Shaping a nanobody against a bacterial transcriptional regulator

The site on this target, a bacterial transcriptional regulator, poses a problem of mixed chemistry. Its largely helical surface sets aromatic and aliphatic side chains among charged ones, so a binder must cover greasy patches without stranding polar groups away from water.

Target sequence: MENQSSSKQVLQLARDNQLIRSRDLRARGIHPESVRRLEQQGMLVRAGRGIYTLPQNNLTEHQSQIEACARVPHGIICLLSALRFHGLTTQAPFEVWMAIANKARPPKDNILPLRIVYMSGKALSEGIEEHDYAGLPVKVYSIAKTVADCFKYRHKLGMDVALEALRESWNGNRCTIDELWHYAQICRVARVIYPYLESLT

Starting nanobody: EVQLQASGGGLVQAGGSLRLSCAASRSIDPIRRLGWYRQAPGKQRELVASINMVDDTDYPDSVKGRFAISRDNAENTVYLQMNSLKPEDTAVYYCNTKAFRGGEFWGQGTQVTVSS

Backbone model:
Amino acid sequence: MENQSSSKQVLQLARDNQLIRSRDLRARGIHPESVRRLEQQGMLVRAGRGIYTLPQNNLTEHQSQIEACARVPHGIICLLSALRFHGLTTQAPFEVWMAIANKARPPKDNILPLRIVYMSGKALSEGIEEHDYAGLPVKVYSIAKTVADCFKYRHKLGMDVALEALRESWNGNRCTIDELWHYAQICRVARVIYPYLESLT
Amino acid sequence: EVQLQASGGGLVQAGGSLRLSCAASRSIDPIRRLGWYRQAPGKQRELVASINMVDDTDYPDSVKGRFAISRDNAENTVYLQMNSLKPEDTAVYYCNTKAFRGGEFWGQGTQVTVSS
Repeated sequence: MENQSSSKQVLQLARDNQLIRSRDLRARGIHPESVRRLEQQGMLVRAGRGIYTLPQNNLTEHQSQIEACARVPHGIICLLSALRFHGLTTQAPFEVWMAIANKARPPKDNILPLRIVYMSGKALSEGIEEHDYAGLPVKVYSIAKTVADCFKYRHKLGMDVALEALRESWNGNRCTIDELWHYAQICRVARVIYPYLESLT
Repeated sequence: EVQLQASGGGLVQAGGSLRLSCAASRSIDPIRRLGWYRQAPGKQRELVASINMVDDTDYPDSVKGRFAISRDNAENTVYLQMNSLKPEDTAVYYCNTKAFRGGEFWGQGTQVTVSS
């Protein structure tokens, strides 16, 4: 029996949890048509496969990152996608940039366009933030680690992208000198970053 | 807040050597610049050595080749090795740090006197 009560339940769940999943709605006996109708009316937005949120939530900006982390559980959002995640770039990457271990296999399907970056050692393992979106984990490098990575991969990203990341993070007080220097040493870009950082002071 | 204590000064004959030390009260790493300055009577304070966080050093021509700055981050200490000393090197020597954010900090000076 579909009625206005089911739609109110879905919207209340979305308010309470920020994200709702189709399987959780099914477990509560909520008919899938209620979600489809709310989406068609613009009262819910899709944040990923089987994942919905309210339109006023900014989680739709993370839809690709959420799906990428679900498909590649050991991957870490990096570089341009991490800059986007942290609000340190105006660029919207077409592919999700994701770091995995050197010997790890990338996913075989092309359902979600991914840009795989291979890393190892401390360059892979340090500086990871873990975020939770209604039980959906997202691993992303911290701001300071992302800036260091952008300089390490400046030939792929462009020097202008790396400089923007440094400038925006430094001038916005989004990272400390201790954090930035730590990751710059791990990524072996301390000498590259230093003159640009000095010029900002 | 950082307190700097310079030591190692003294009286030495021309051609001699001294090693100055500057101990910091707290970790000063990373630091944009660590430096040694000197001030002779009637003169302005002048830079004689600096080292940055990537270990690039800089010296004025008056001391280049004779003075060497180094740092030991584990000991929170900066050193100035002074060789082939001349009477014109006679001055009070000060150490200094400059952070990327925040202020500039100066140590108390140590007297170096080079007799002819």

All structures and binding outcomes here are computer predictions, not measurements. Residues are numbered sequentially along each chain, not by an antibody scheme. Every replacement is made in the binder, and each variant is compared with the parent, the best design so far, which changes only where stated.

In CDR2, D56 forms a salt bridge with target R191. How does D56S affect the bound state?

Result: The predicted bound state is about as stable. Serine makes no lasting contact, while binder R33 gains a salt bridge to target E198, which may offset the loss.

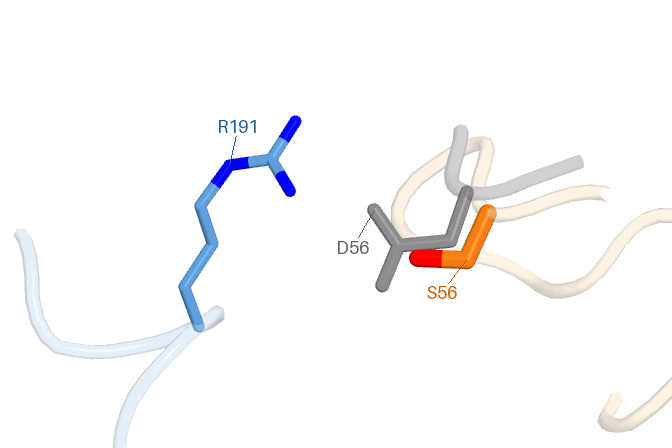
D56S beside target R191, with the old side chain gray, the new one orange and the target blue. In every panel, a dashed line is a polar contact in that particular model; a bond that most other predictions lack is treated as absent in the text.

In CDR3, F100 lies against target W170, I177, Y194, L197, E198 and T201. Binder R101 rests on target W170 and hydrogen bonds to its backbone and to N173. Is binding preserved, improved or reduced following F100Y with R101L?

Result: Greatly reduced, in the prediction. No reliable pose emerges, and the two effects cannot be separated.

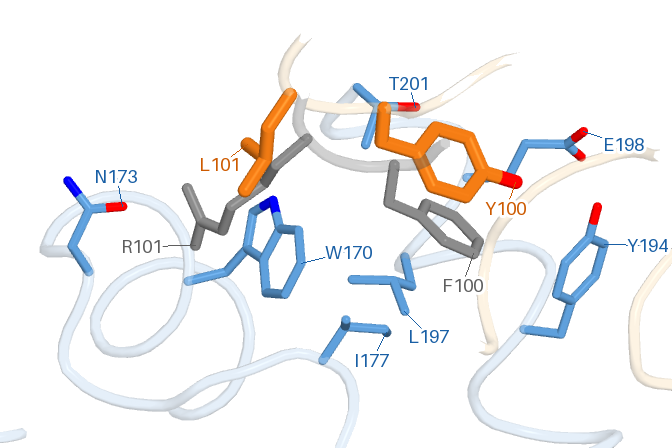
F100Y and R101L overlaid on the parent's pose, near target W170, N173 and Y194.

N52 in CDR2 touches target Y194. Up, down or flat: binding after N52S with R101L?

Result: Predicted binding is far down, with no dependable placement. Leucine cannot make arginine's side-chain hydrogen bonds, a plausible cause, though N52S may contribute.

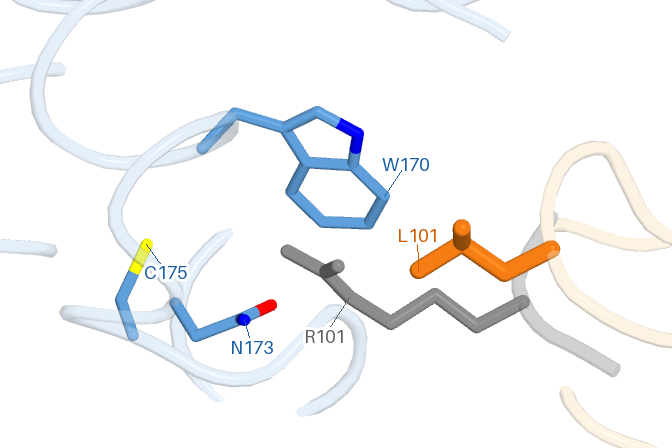
R101L overlaid on the parent's pose, near target W170, N173 and C175.

F100 and R101 both contact target W170. What do F100M and R101W together do to the bound state?

Result: The modelled complex is strongly destabilised and its arrangement uncertain. Hydrophobic bulk at both positions apparently is not enough.

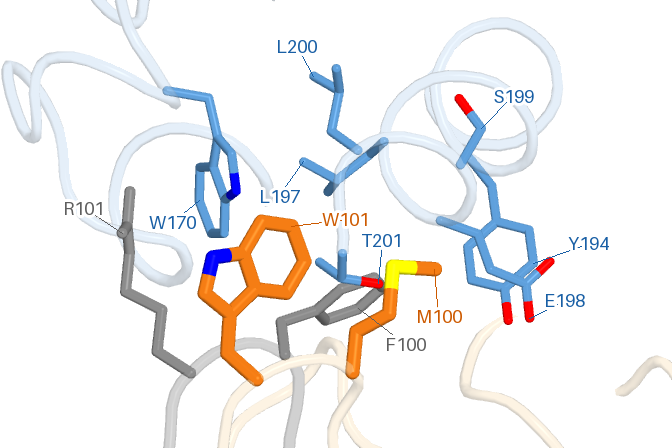
F100M and R101W overlaid on the parent's pose, near target W170, Y194 and L197.

V54 in CDR2 nestles against target W181, R191 and Y194, its backbone hydrogen bonding to R191. Is binding preserved, improved or reduced following V54S?

Result: Predicted binding is sharply reduced, and no clear pose forms. Serine offers the same backbone, so the likely loss is valine's nonpolar packing against the aromatic rings.

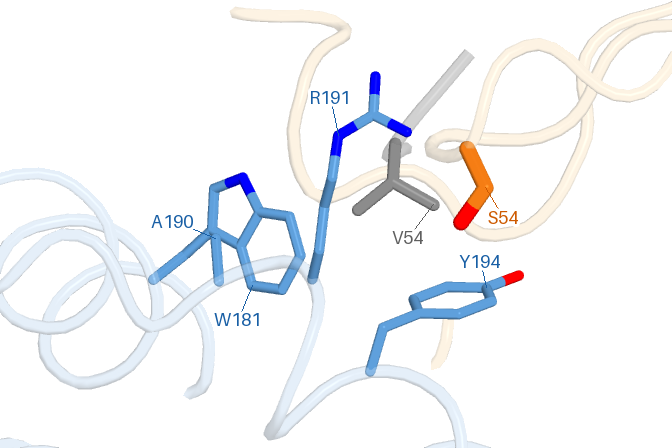
V54S among target W181, R191 and Y194.

D56 pairs with target R191, and binder R101 bonds to target W170 and N173. Up, down or flat: binding after D56T with R101Q?

Result: Down, as computed. T56 has no steady partner, and Q101 still rests on target W170 but lacks the hydrogen bonds. Either loss could be responsible.

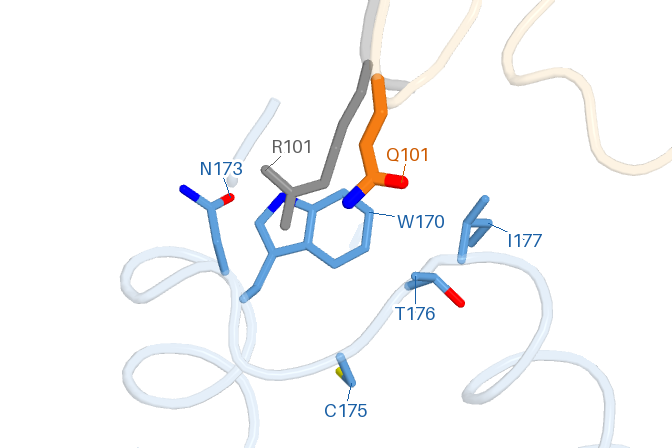
R101Q near target W170, N173 and C175.

How would you characterise the impact of F100L with R101Y, replacing the CDR3 pair that contacts target W170?

Result: The predicted bound state is heavily destabilised. Without a trustworthy pose, contacts cannot show which replacement does the harm.

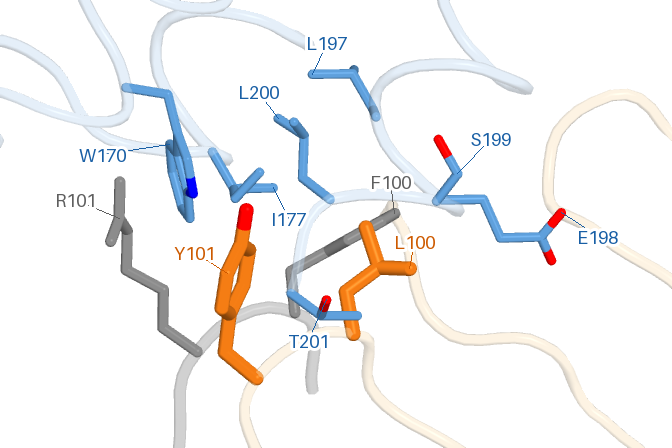
F100L and R101Y near target W170, I177 and L197.

P30 in CDR1 meets target I177, D178 and W181, while binder F100 covers the patch around target W170 and Y194. Is binding preserved, improved or reduced following P30Y with F100W?

Result: Predicted binding is improved, and this variant becomes the parent. Both new side chains touch the same target residues as their predecessors. Larger rings probably cover them more fully, though neither replacement can be credited alone.

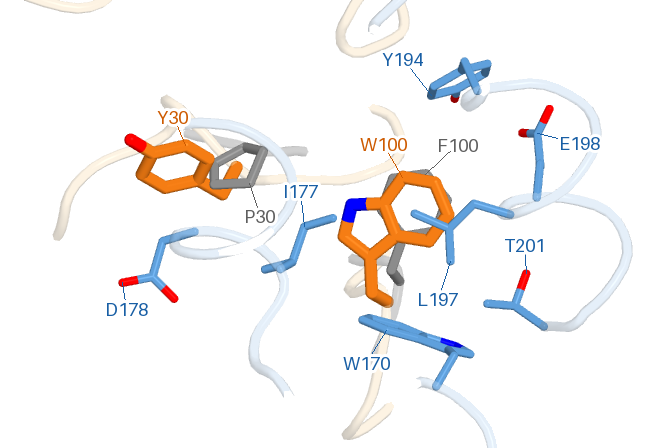
P30Y and F100W with target W170, I177, D178 and Y194.

In this parent, R101 lies against target W170 and N173, hydrogen bonding to N173 and the backbones of W170 and C175. Binder V54 adjoins target W181, R191 and Y194. Up, down or flat: binding after V54T with R101G?

Result: Far down in the model, with no settled pose. Threonine brings a hydroxyl to a greasy contact and glycine removes a whole side chain, so both may hurt.

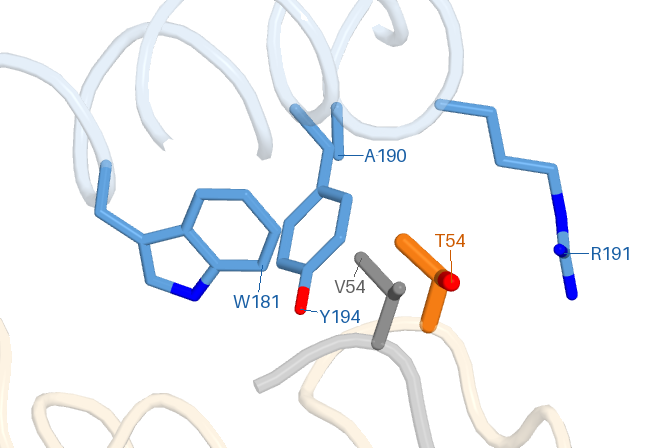
V54T among target W181, R191 and Y194.

What happens to the bound state when R101V alone replaces the arginine bonded to target W170, N173 and C175?

Result: It is predicted to be greatly destabilised. Valine only grazes target W170, and seems to lack both the reach and the hydrogen bond donors this spot needs.

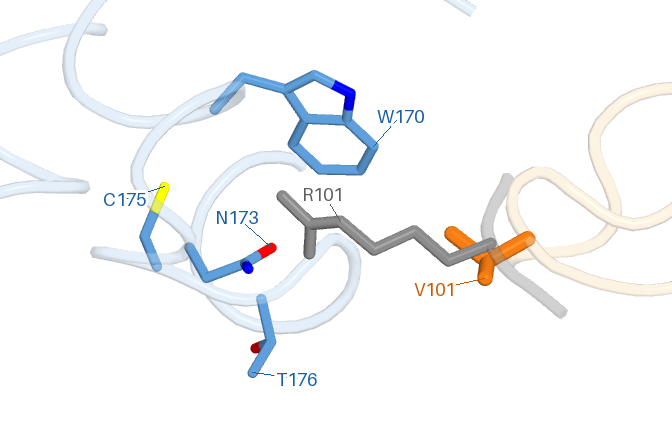
R101V near target W170, N173 and C175.

R32 in CDR1 makes a salt bridge to target E198 and a backbone hydrogen bond to target Y194, which binder N52 also touches. Is binding preserved, improved or reduced following R32L with N52T?

Result: Roughly preserved in the prediction, so the parent stays. L32 keeps the backbone bond and leans on target Y194 and L197, and T52 still touches Y194. Binder W100 loses contact with target Y194 and E198. The new nonpolar packing may compensate for this and for the missing salt bridge.

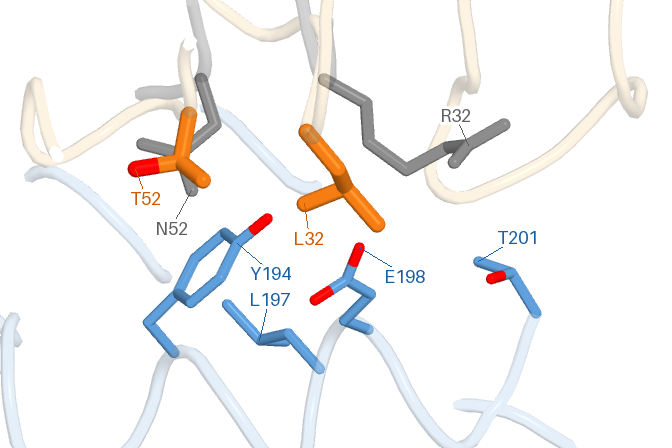
R32L and N52T near target Y194, L197 and E198.

N52 touches target Y194, while binder R101 engages target W170, N173 and C175. Up, down or flat: binding after N52G with R101M?

Result: Computed binding is steeply down, without a credible pose. Lost packing at 52, lost hydrogen bonds at 101, or both could explain it.

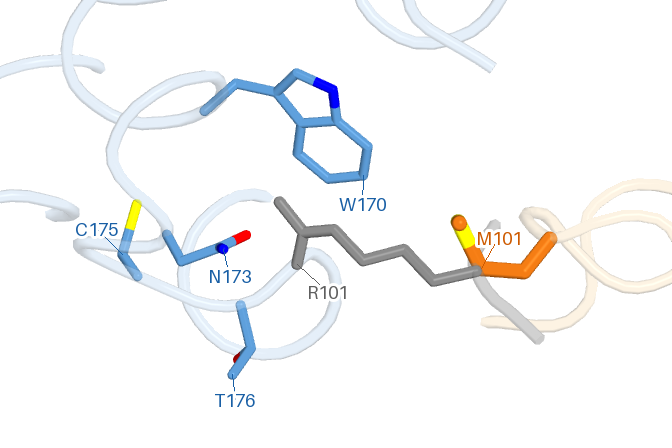
R101M near target W170, N173 and C175.

How does the bound state respond to R101M by itself, at the same contact with target W170, N173 and C175?

Result: It is severely destabilised in the model, so this replacement suffices for a large loss. Methionine merely brushes target N173, suggesting that length cannot substitute for hydrogen bonding.

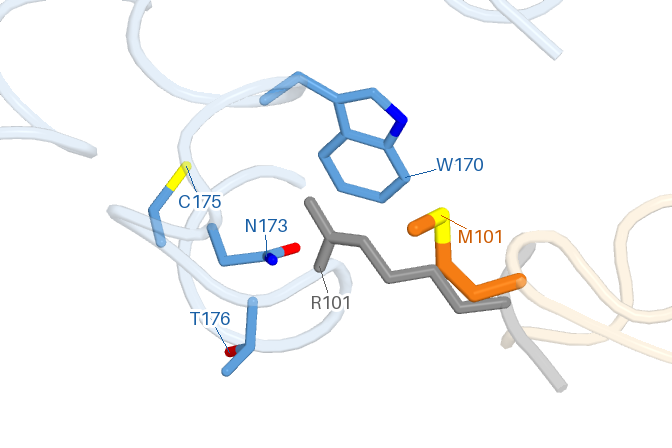
R101M beside target W170, N173, C175 and T176.

Is binding preserved, improved or reduced following R101E, which reverses the charge facing target W170, N173 and C175?

Result: Expected binding is much reduced. Glutamate hardly reaches target W170 and I177, binder Y30 loses target I177, and binder W100 loses target W170. A carboxylate is probably a poor partner for backbone carbonyl oxygens, which need donors.

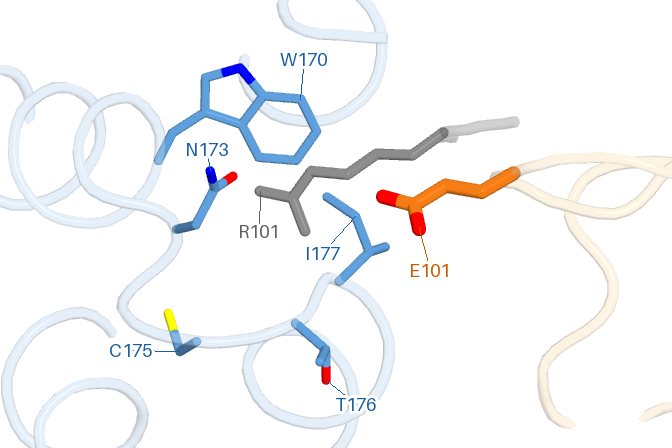
R101E near target W170, C175 and I177.

W100 spreads over target W170, I177, Y194, L197, E198 and T201. Up, down or flat: binding after W100K?

Result: Far down, by prediction, with no convincing placement. A slender, charged lysine likely cannot replace a broad ring on this mostly nonpolar patch, even with target E198 nearby.

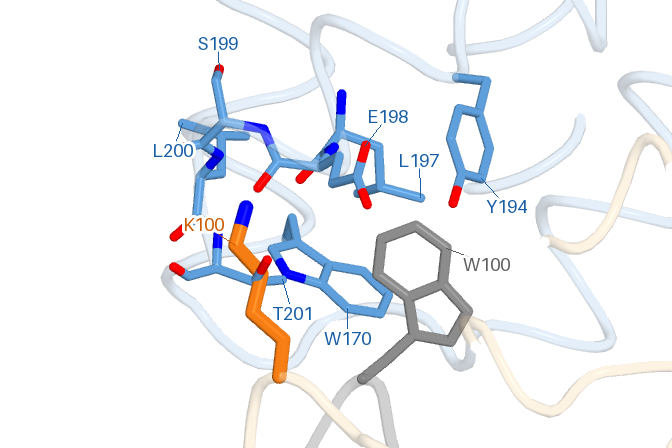
W100K overlaid on the parent's pose, near target W170, Y194 and E198.

R101 both lies against target W170 and bonds to its backbone. What is the impact of R101F on the bound state?

Result: The computed complex is greatly destabilised and has no well-defined pose. A ring could in principle stack on tryptophan, but it offers none of arginine's hydrogen bonds, which probably matter more.

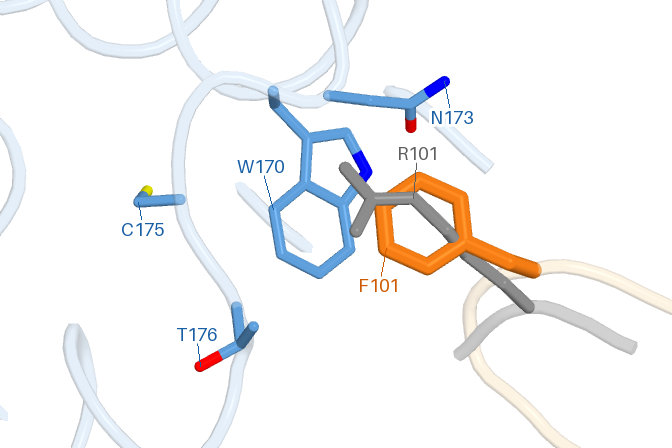
R101F near target W170, N173 and C175.

M53 in CDR2 contacts target I177, W181 and Y194. Is binding preserved, improved or reduced following M53I?

Result: Predicted binding is improved, and the replacement is carried forward. Isoleucine keeps target W181 and Y194 but gives up I177. Binder N52 gains a hydrogen bond to target Y194, while binder R32 loses its backbone bond there and settles against target E198. The stiffer, branched side chain may seat the loop better, though the contacts give no clear explanation.

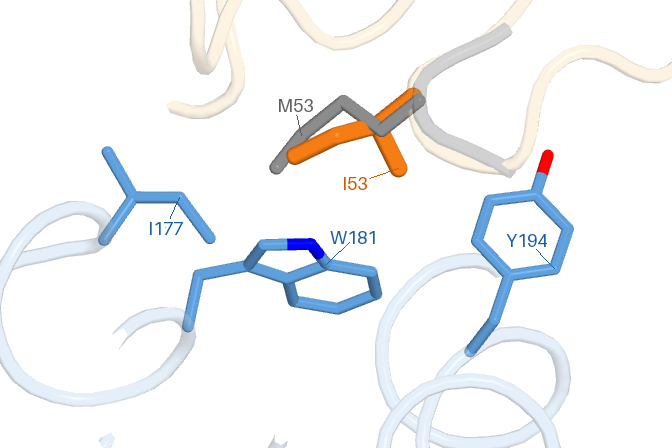
M53I beside target I177, W181 and Y194.

The best design overall carries P30Y, M53I and F100W. It is predicted to bind far better than the starting nanobody, with moderate confidence in the modelled interface.

Final sequence: EVQLQASGGGLVQAGGSLRLSCAASRSIDYIRRLGWYRQAPGKQRELVASINIVDDTDYPDSVKGRFAISRDNAENTVYLQMNSLKPEDTAVYYCNTKAWRGGEFWGQGTQVTVSS

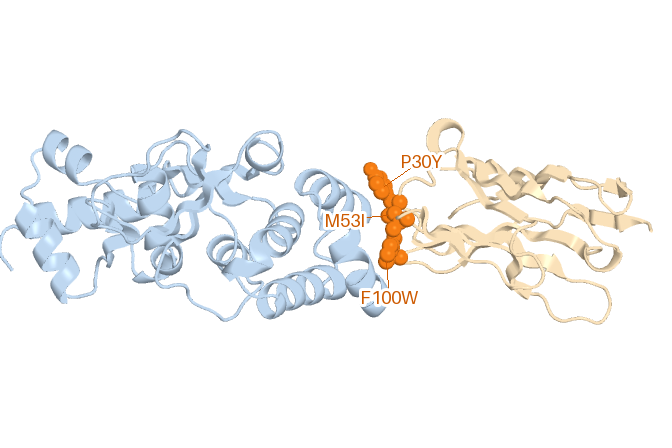
The final complex, with the target pale blue, the binder pale orange and the P30Y, M53I and F100W side chains as orange spheres.

What does this target want from a binder? The predictions favor arginine at 101, hydrogen bonding to target N173 and the backbones of W170 and C175. They favor large aromatics at 30 and 100, supported as a pair: tyrosine over target I177, D178 and W181, and tryptophan over target W170, I177, Y194 and L197. Branched nonpolar side chains at 53 and 54 suit target W181 and Y194. The salt bridges from binder 32 and 56 appear more negotiable, at least when other contacts arise. The changes to avoid are serine at 54, lysine at 100 and giving up arginine at 101, since every variant lacking it is predicted to bind worse.